Nanobody Mutations at the Surface of Enterobactin Synthase Subunit E

The surface our nanobody covers has a helix carrying several arginines, neighbouring strands with charged side chains, and loops that expose leucines and a proline. It belongs to enterobactin synthase subunit E from Pseudomonadota, and our sequence may be just one domain of it. Every structure and effect here is computed, with predicted complexes judged at their interface and nothing measured.

The target is: MLLRHPAVIHAALVSMEDELLGEKSCAYLVVKEPLRAVQVRRFLREQGVAEFKLPDRVECVASLPLTPVGKVDKKQLRQRLASRSPL

The starting nanobody is: QVQLVESGGGLVQAGGSLRLSCAASERTSSRYTMGWFRQAPGKEREFVAAILWSTGNTDYADSVKGRFTISRDNNKNTISLQMNSLKPEDTAVYYCAAAPYFTDYRYEEDYEHWGQGTQVTVSS

This is the structural model for those sequences.
């Protein structure tokens, strides 16, 4: 879904349990041009993605972490999301 | 669709108090940071206050700290801004806004929903 955005080169969406919200999520993007969460969420809405599936957070990164076998390391990405605090 | 509606604006004398309210049309507000911004004539819109719905944690612009209090209503999908010790420089259109709760809440471009604003006028 996010790979359809012209500025997105690579994307990974991760989610995890959250004590306050039940679940929290982050989209990690490798992009040609910076994107903010509002822009990503608007694009996904236009693609028909339901509100509860929209990422709560968007982070633009230089590269996605990989496992030894070359797949995206979502465990490492979830660890990064776990350390983020809201207001 | 999320719609925000402000109320409670008006004319008040300096030193007075006013309470603004903002109602959200949907129950997804728990995942939002709600904020108040204001814009005086000829000036850029500026951050006033924010509250994270889920925790009740708050933050304020230095210019209003100690005088303004943002709060949420546990029984309604609303937030309020209590404005005490009002000054003529508080005269502005006040806007309610909503952003995803992990965003930079002081940065207006991260807010995806906005009310139409309510006028607050403080006379000397």
């Amino acid at each position: 879904m996010l790979l359809r955005h012209p500025a997105v080169i690579h994307a990974a969406l991760v989610s995890m349990e959250d004590e306050l919200l039940g679940e929290k999520s982050c989209a990690y993007l490798v992009v040609k041009e910076p994107l903010r969460a509002v822009q990503v969420r608007r694009f996904l809405r236009e693609q028909g993605v339901a509100e509860f599936k929209l990422p709560d957070r968007v982070e633009c990164v230089a590269s996605l972490p990989l496992t030894p076998v070359g797949k995206v390391d979502k465990k490492q990405l979830r660890q990064r999301l776990a350390s983020r605090s809201p207001l | 669709q999320v719609q925000l509606v402000e109320s409670g604006g008006g004319l008040v004398q300096a030193g007075g108090s006013l309470r603004l309210s903002c109602a959200a049309s949907e129950r997804t507000s728990s995942r939002y940071t709600m904020g108040w911004f204001r814009q005086a004539p000829g000036k850029e819109r500026e951050f006033v206050a924010a509250i994270l719905w889920s925790t009740g944690n708050t933050d304020y612009a230095d210019s209003v700290k100690g005088r303004f209090t943002i709060s949420r209503d546990n029984n309604k999908n609303t937030i309020s801004l209590q404005m005490n010790s009002l000054k003529p420089e508080d005269t502005a259109v006040y806007y309610c806004a909503a952003a995803p709760y992990f965003t930079d809440y002081r940065y207006e471009e991260d807010y995806e929903h906005w009310g139409q604003g309510t006028q607050v006028t403080v006379s000397s």

Numbering runs sequentially along each chain, not by an antibody scheme. Binder R31 lies in CDR1, positions 51 to 57 in CDR2, and 100 to 112 in CDR3. Each candidate is built on the running best and compared with it.

We begin with S30R/Y101M/Y105N, and predicted binding improves. Binder position 30, in CDR1, only grazes target L21 either way. M101 keeps the tyrosine's packing on target L21 and P86 but leaves D56, while N105 loosens the contact with L87. Flexible methionine may suit that nonpolar patch, though the contacts show no obvious gain. All three mutations carry forward.

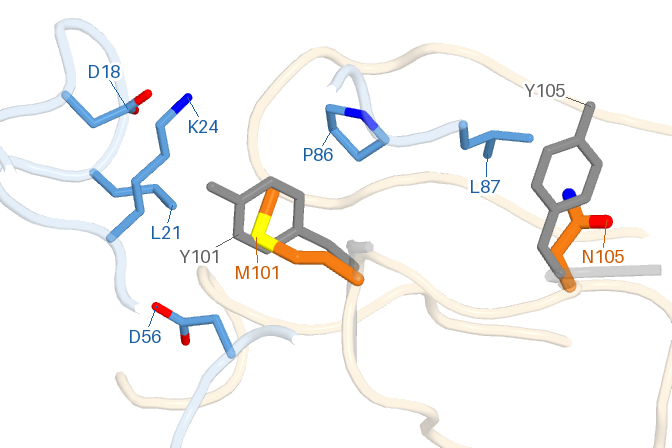
Y101M and Y105N near target L21, D56, P86 and L87, with old side chains gray, new ones orange and target residues blue. These views use one predicted model apiece and draw its polar contacts as dashes; a bond that most other predictions lack is treated as absent in the text.

With S54W/D110W, predicted binding is far weaker, and the model cannot place the binder reliably. Binder S54 had skimmed target L20 and L21, and D110 had a salt bridge to R36. Tryptophan cannot replace that charge pairing and may crowd either site.

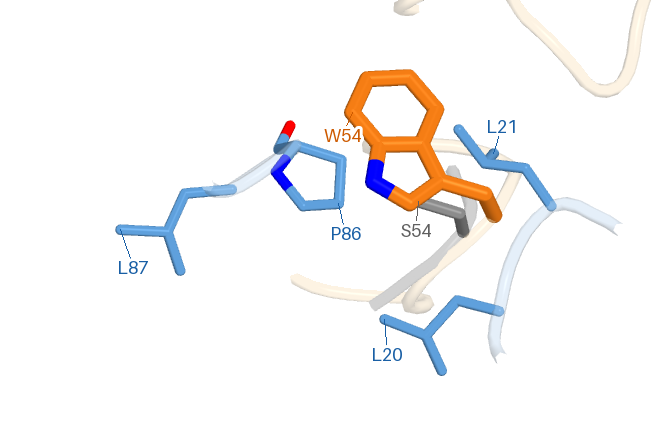
S54W beside target L20 and L21.

Y107W/E109Y/D110Q scores below the running best. The new binder Y109 hydrogen-bonds to target R36 and packs against it, but W107 loses the old tyrosine's packing there, and neutral Q110 gives up the salt bridge. One new partner for this arginine apparently does not repay those losses.

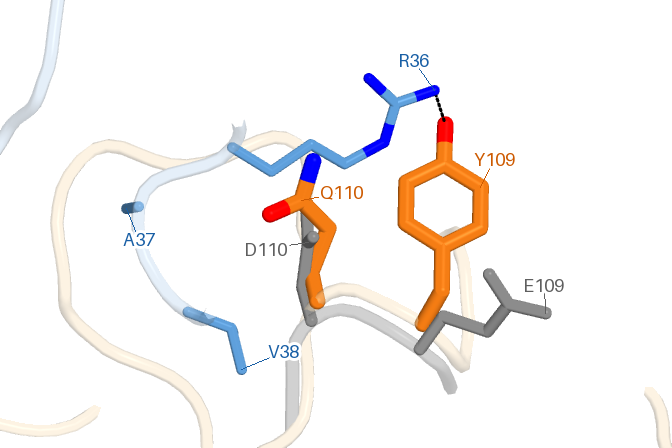
E109Y and D110Q by target R36, A37 and V38.

S54P/E109R/E112R is much less likely to bind, by the model, which finds no trustworthy pose. Binder E112 had rested on target V38 and formed salt bridges with R41 and R45. Putting arginines at 109 and 112 plausibly repels this positive helix, and proline may also distort CDR2.

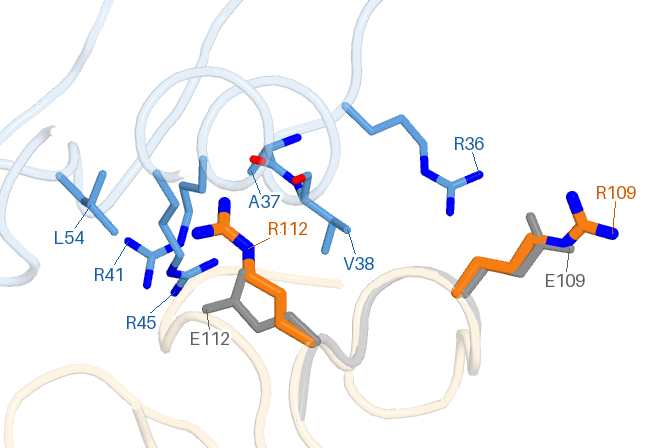
E112R and E109R, laid onto the earlier pose, near target R36, V38, R41 and R45.

R30N/E112D is predicted to be severely damaging, leaving the placement uncertain. Binder R30 had only brushed target L21, so suspicion falls on 112. Aspartate keeps the charge but is a carbon shorter, perhaps too short to reach target R41 and R45.

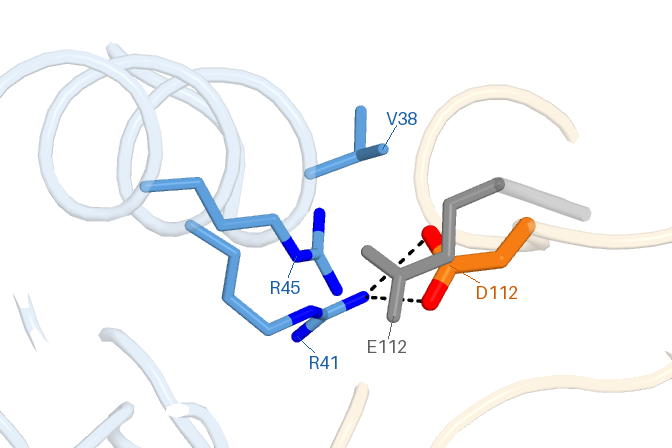
E112D with target V38, R41 and R45.

For M101L/E112V, predicted binding drops sharply, again without a dependable pose. Valine cannot make the salt bridges of binder E112, and branched leucine may fit target L21 and P86 less well than methionine. We cannot separate these effects.

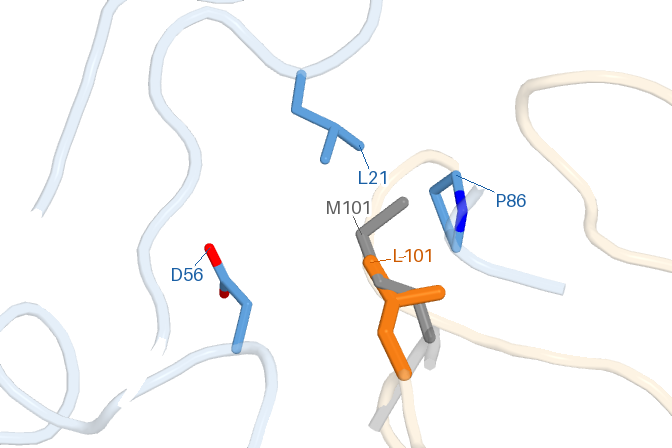
M101L beside target L21, D56 and P86.

P100Y/F102L/E109D scores far below the running best, and its docking is unresolved. Binder F102 had lain against target D56, R57 and the stretch from R84 to P86, a broad surface that leucine may underfill. Tyrosine also adds bulk where binder P100 met target R41.

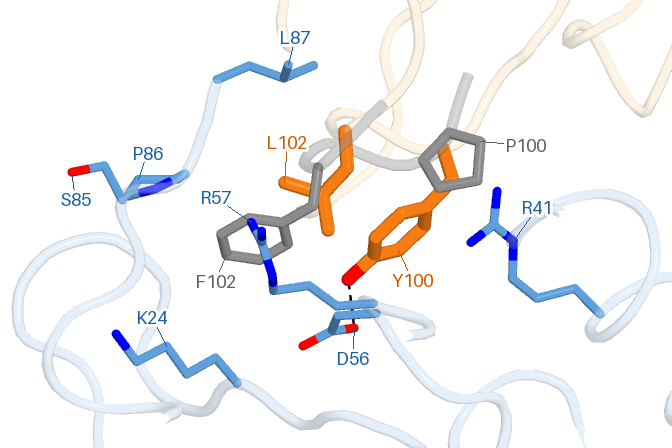
F102L and P100Y among target R41, D56, R57 and P86.

I51M/F102W/D110V leaves predicted binding greatly reduced, with no credible complex. Binder I51 had little contact with target L87 to lose. Likelier causes are an oversized ring at 102 and removal of the acid that paired with target R36.

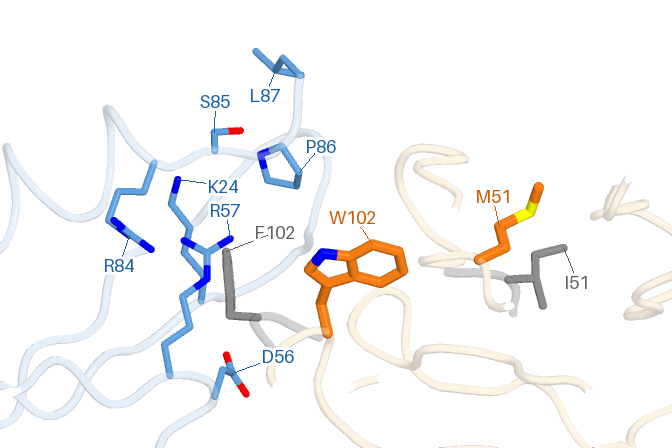
F102W and I51M near target D56, R57, P86 and L87.

R30F/M101Y is less likely to bind, by the model. Binder position 30 still just skims target L21, and the restored tyrosine packs on L21 and P86 as methionine did. These contacts do not explain the decline, which could come from either mutation.

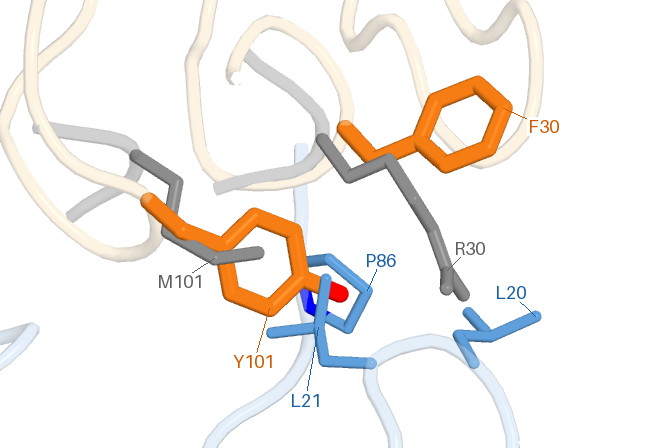
M101Y and R30F with target L20, L21 and P86.

Predicted binding is weaker with S54E/E109I. Yet binder E54 now packs on target L21, I109 packs on R36, and F102 gains contact with L21 and a backbone hydrogen bond to R57. A charge against leucine may be costly, but added contacts evidently need not mean a better prediction.

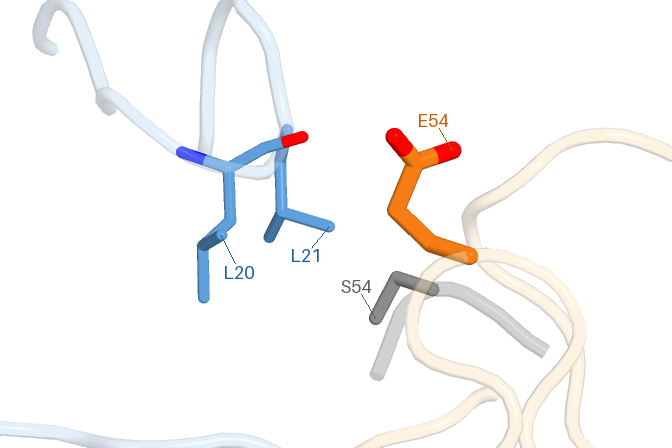
S54E next to target L20 and L21.

The model rates Y32A/I51R/Y107L as heavily damaging and settles on no firm pose. Binder Y32, in CDR1, had hydrogen-bonded to target R41 and R45, and Y107 had packed on R36. Both rings are gone, and arginine at the usually inward-facing position 51 could disturb the nanobody itself.

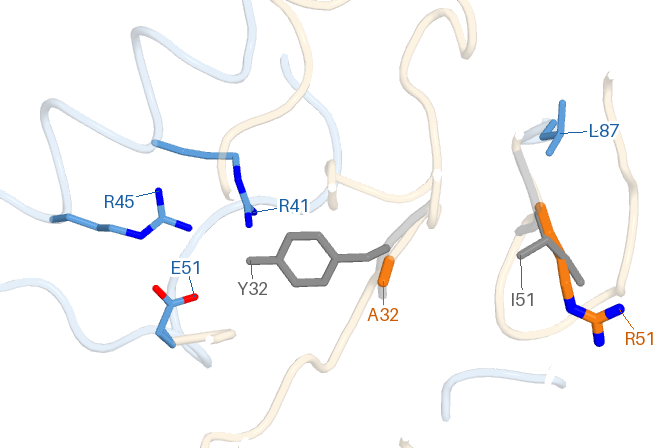
Y32A and I51R, laid onto the earlier pose, with target R41, R45 and L87.

R30A/I51V/F102H reduces predicted binding. Binder H102 hydrogen-bonds to target R57 and packs there, but loses D56 and R84 through P86. A30 still grazes target L21, V51 slips away from L87, and P100 gains V38. The smaller, polar ring seems a poor exchange for broad packing.

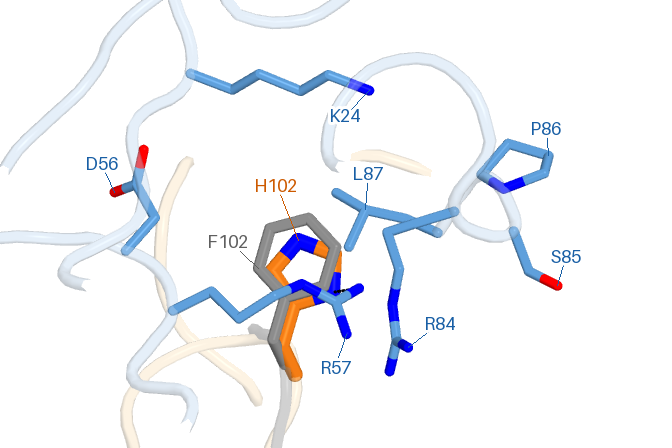
F102H near target D56, R57, R84 and P86.

F102Q/Y111F also scores below the running best. Glutamine leaves the phenylalanine's site and scarcely reaches target A37, while binder position 111 loses a faint contact with V38. The vacated site is the more plausible cause.

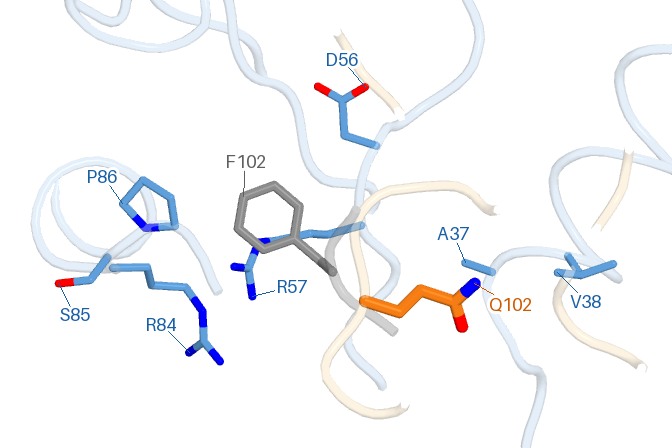
F102Q with target A37, D56, R57 and P86.

I51M/T55L/F102Q is predicted to be damaging. Binder L55 gains packing on target L20 and P86, but Q102 again moves to A37, and M51 has no lasting contact. Binder L52 and M101 both lose P86, and R31 loses a hydrogen bond to the L21 backbone. Perhaps F102 helps seat its neighbours too.

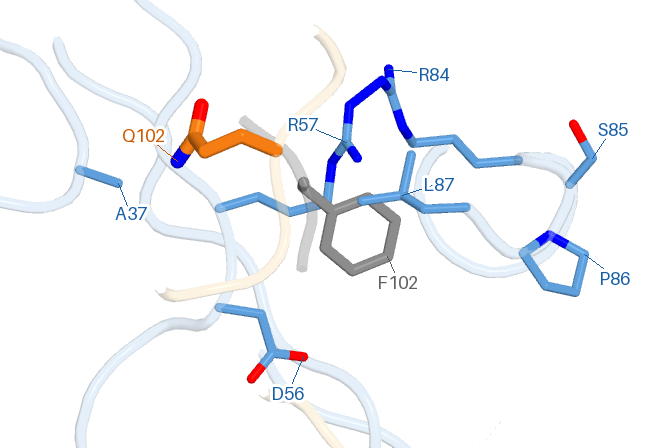
F102Q amid target A37, R57, P86 and L87.

With R31L/L52T/Y107R, predicted binding is reduced. Binder R31 had a salt bridge to target D56 and hydrogen bonds to the backbone of L21 and E23, and L52 had packed on P86 and L87. Neither replacement holds a contact. R107 still packs on target R36, but sets positive charge against positive charge. Binder Y32, M101 and F102 also lose contacts, suggesting a wider loosening.

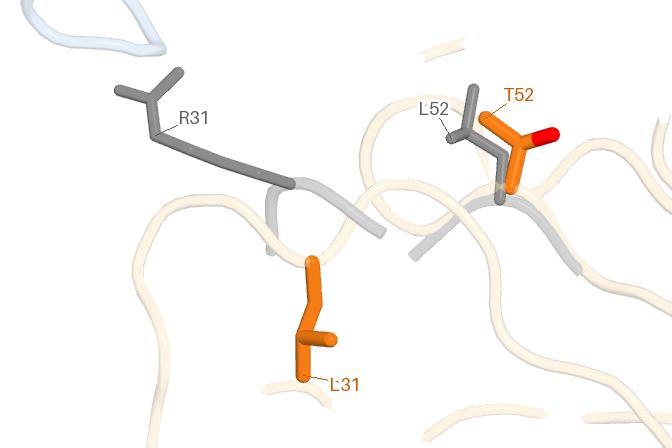
R31L and L52T, with the old binder laid onto the new pose and no target residue close enough to draw.

T28I/N57K is predicted to be advantageous. Binder position 28, in CDR1, has no stable target contact before or after. K57 keeps the hydrogen bond to the backbone of target L87 and adds packing, plausibly through its long carbon chain. Binder R31 also shifts, trading backbone bonds to L21 and E23 for a salt bridge with E23, a hydrogen bond to S25 and packing on D56, while Y32 loses its bond to R41. We cannot credit either mutation alone, and both carry forward.

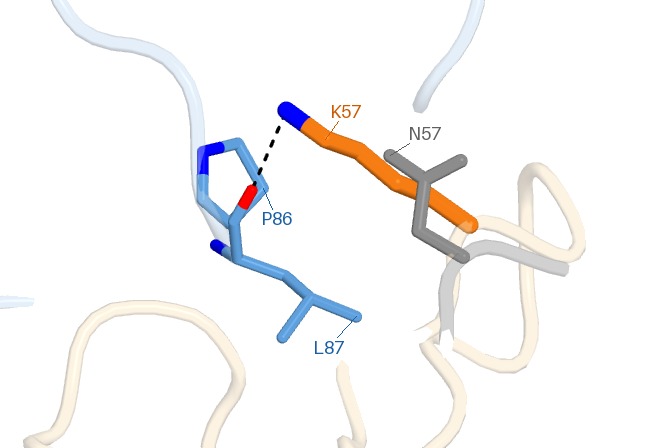
N57K beside target P86 and L87.

R31Y/F102Y/D104Q makes predicted binding much weaker, and the pose is in doubt. Tyrosine cannot reproduce the salt bridges from binder R31 to target E23 and D56, and an added hydroxyl at 102 may not fit its enclosed site. Binder D104 had been only marginally in touch with target R36.

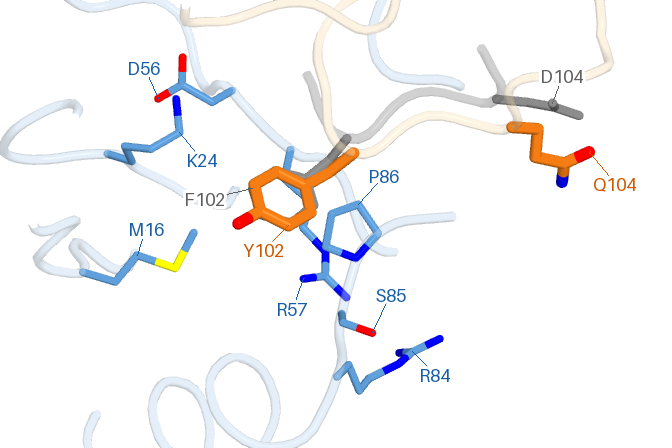
F102Y and D104Q near target K24, D56, R57 and P86.

P100A/E109G scores above the running best. Binder A100 keeps the packing on target R41 and adds D56, while position 109 still barely meets V38. Alanine and glycine both give the backbone more freedom, which may let CDR3 settle closer. The pair is kept.

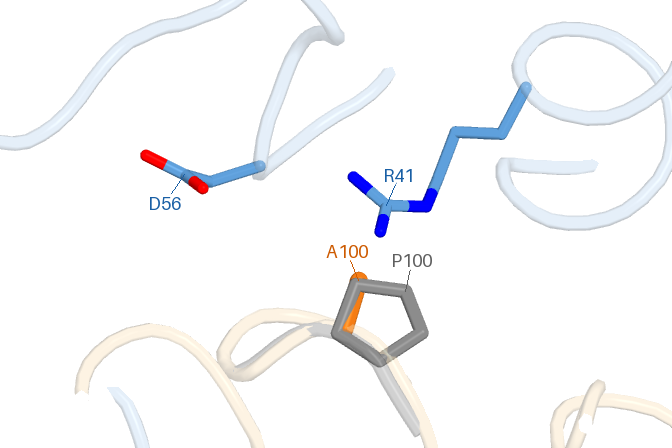
P100A with target R41 and D56.

K57E/F102S/T103W is far less likely to bind, by the model, and yields no convincing pose. Serine removes the ring that by now spans target L21, K24, D56, R57 and R84 through P86. Glutamate replaces the lysine that held L87, and tryptophan adds bulk where binder T103 skimmed A37.

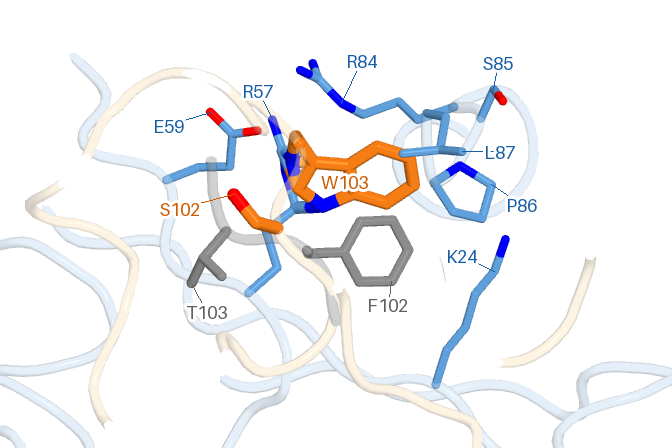
F102S and T103W near target K24, R57, R84 and P86.

The best design overall therefore carries T28I/S30R/N57K/P100A/Y101M/Y105N/E109G. It scores far above the start and has a confidently predicted interface, though real binding remains unknown.

Its sequence is: QVQLVESGGGLVQAGGSLRLSCAASERISRRYTMGWFRQAPGKEREFVAAILWSTGKTDYADSVKGRFTISRDNNKNTISLQMNSLKPEDTAVYYCAAAAMFTDNRYEGDYEHWGQGTQVTVSS

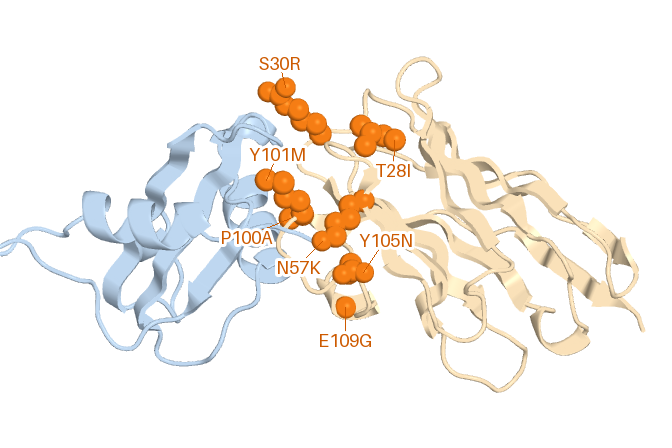
The whole final complex, with the target pale blue, the binder pale orange and side chains that differ from the start as orange spheres.

So what does this target want? Mutations always came in groups, so single-position preferences are inferences. The predictions favor phenylalanine at binder 102, spread across the surface around target D56, R57 and P86, with methionine beside it at 101 and a small alanine at 100. They favor matched charges: binder R31 against target E23 and D56, D110 against R36, and the full length of E112 against R41 and R45. Binder Y107 packs on target R36, while L52 and K57 supply nonpolar surface for L87, the lysine also bonding to its backbone.

The predictions disfavor replacing F102, whether with something smaller, larger or more polar, removing those salt bridges, or pointing positive charge at the target's arginine-rich helix. The modelled gains come from changes around these anchors that leave the anchors themselves in place.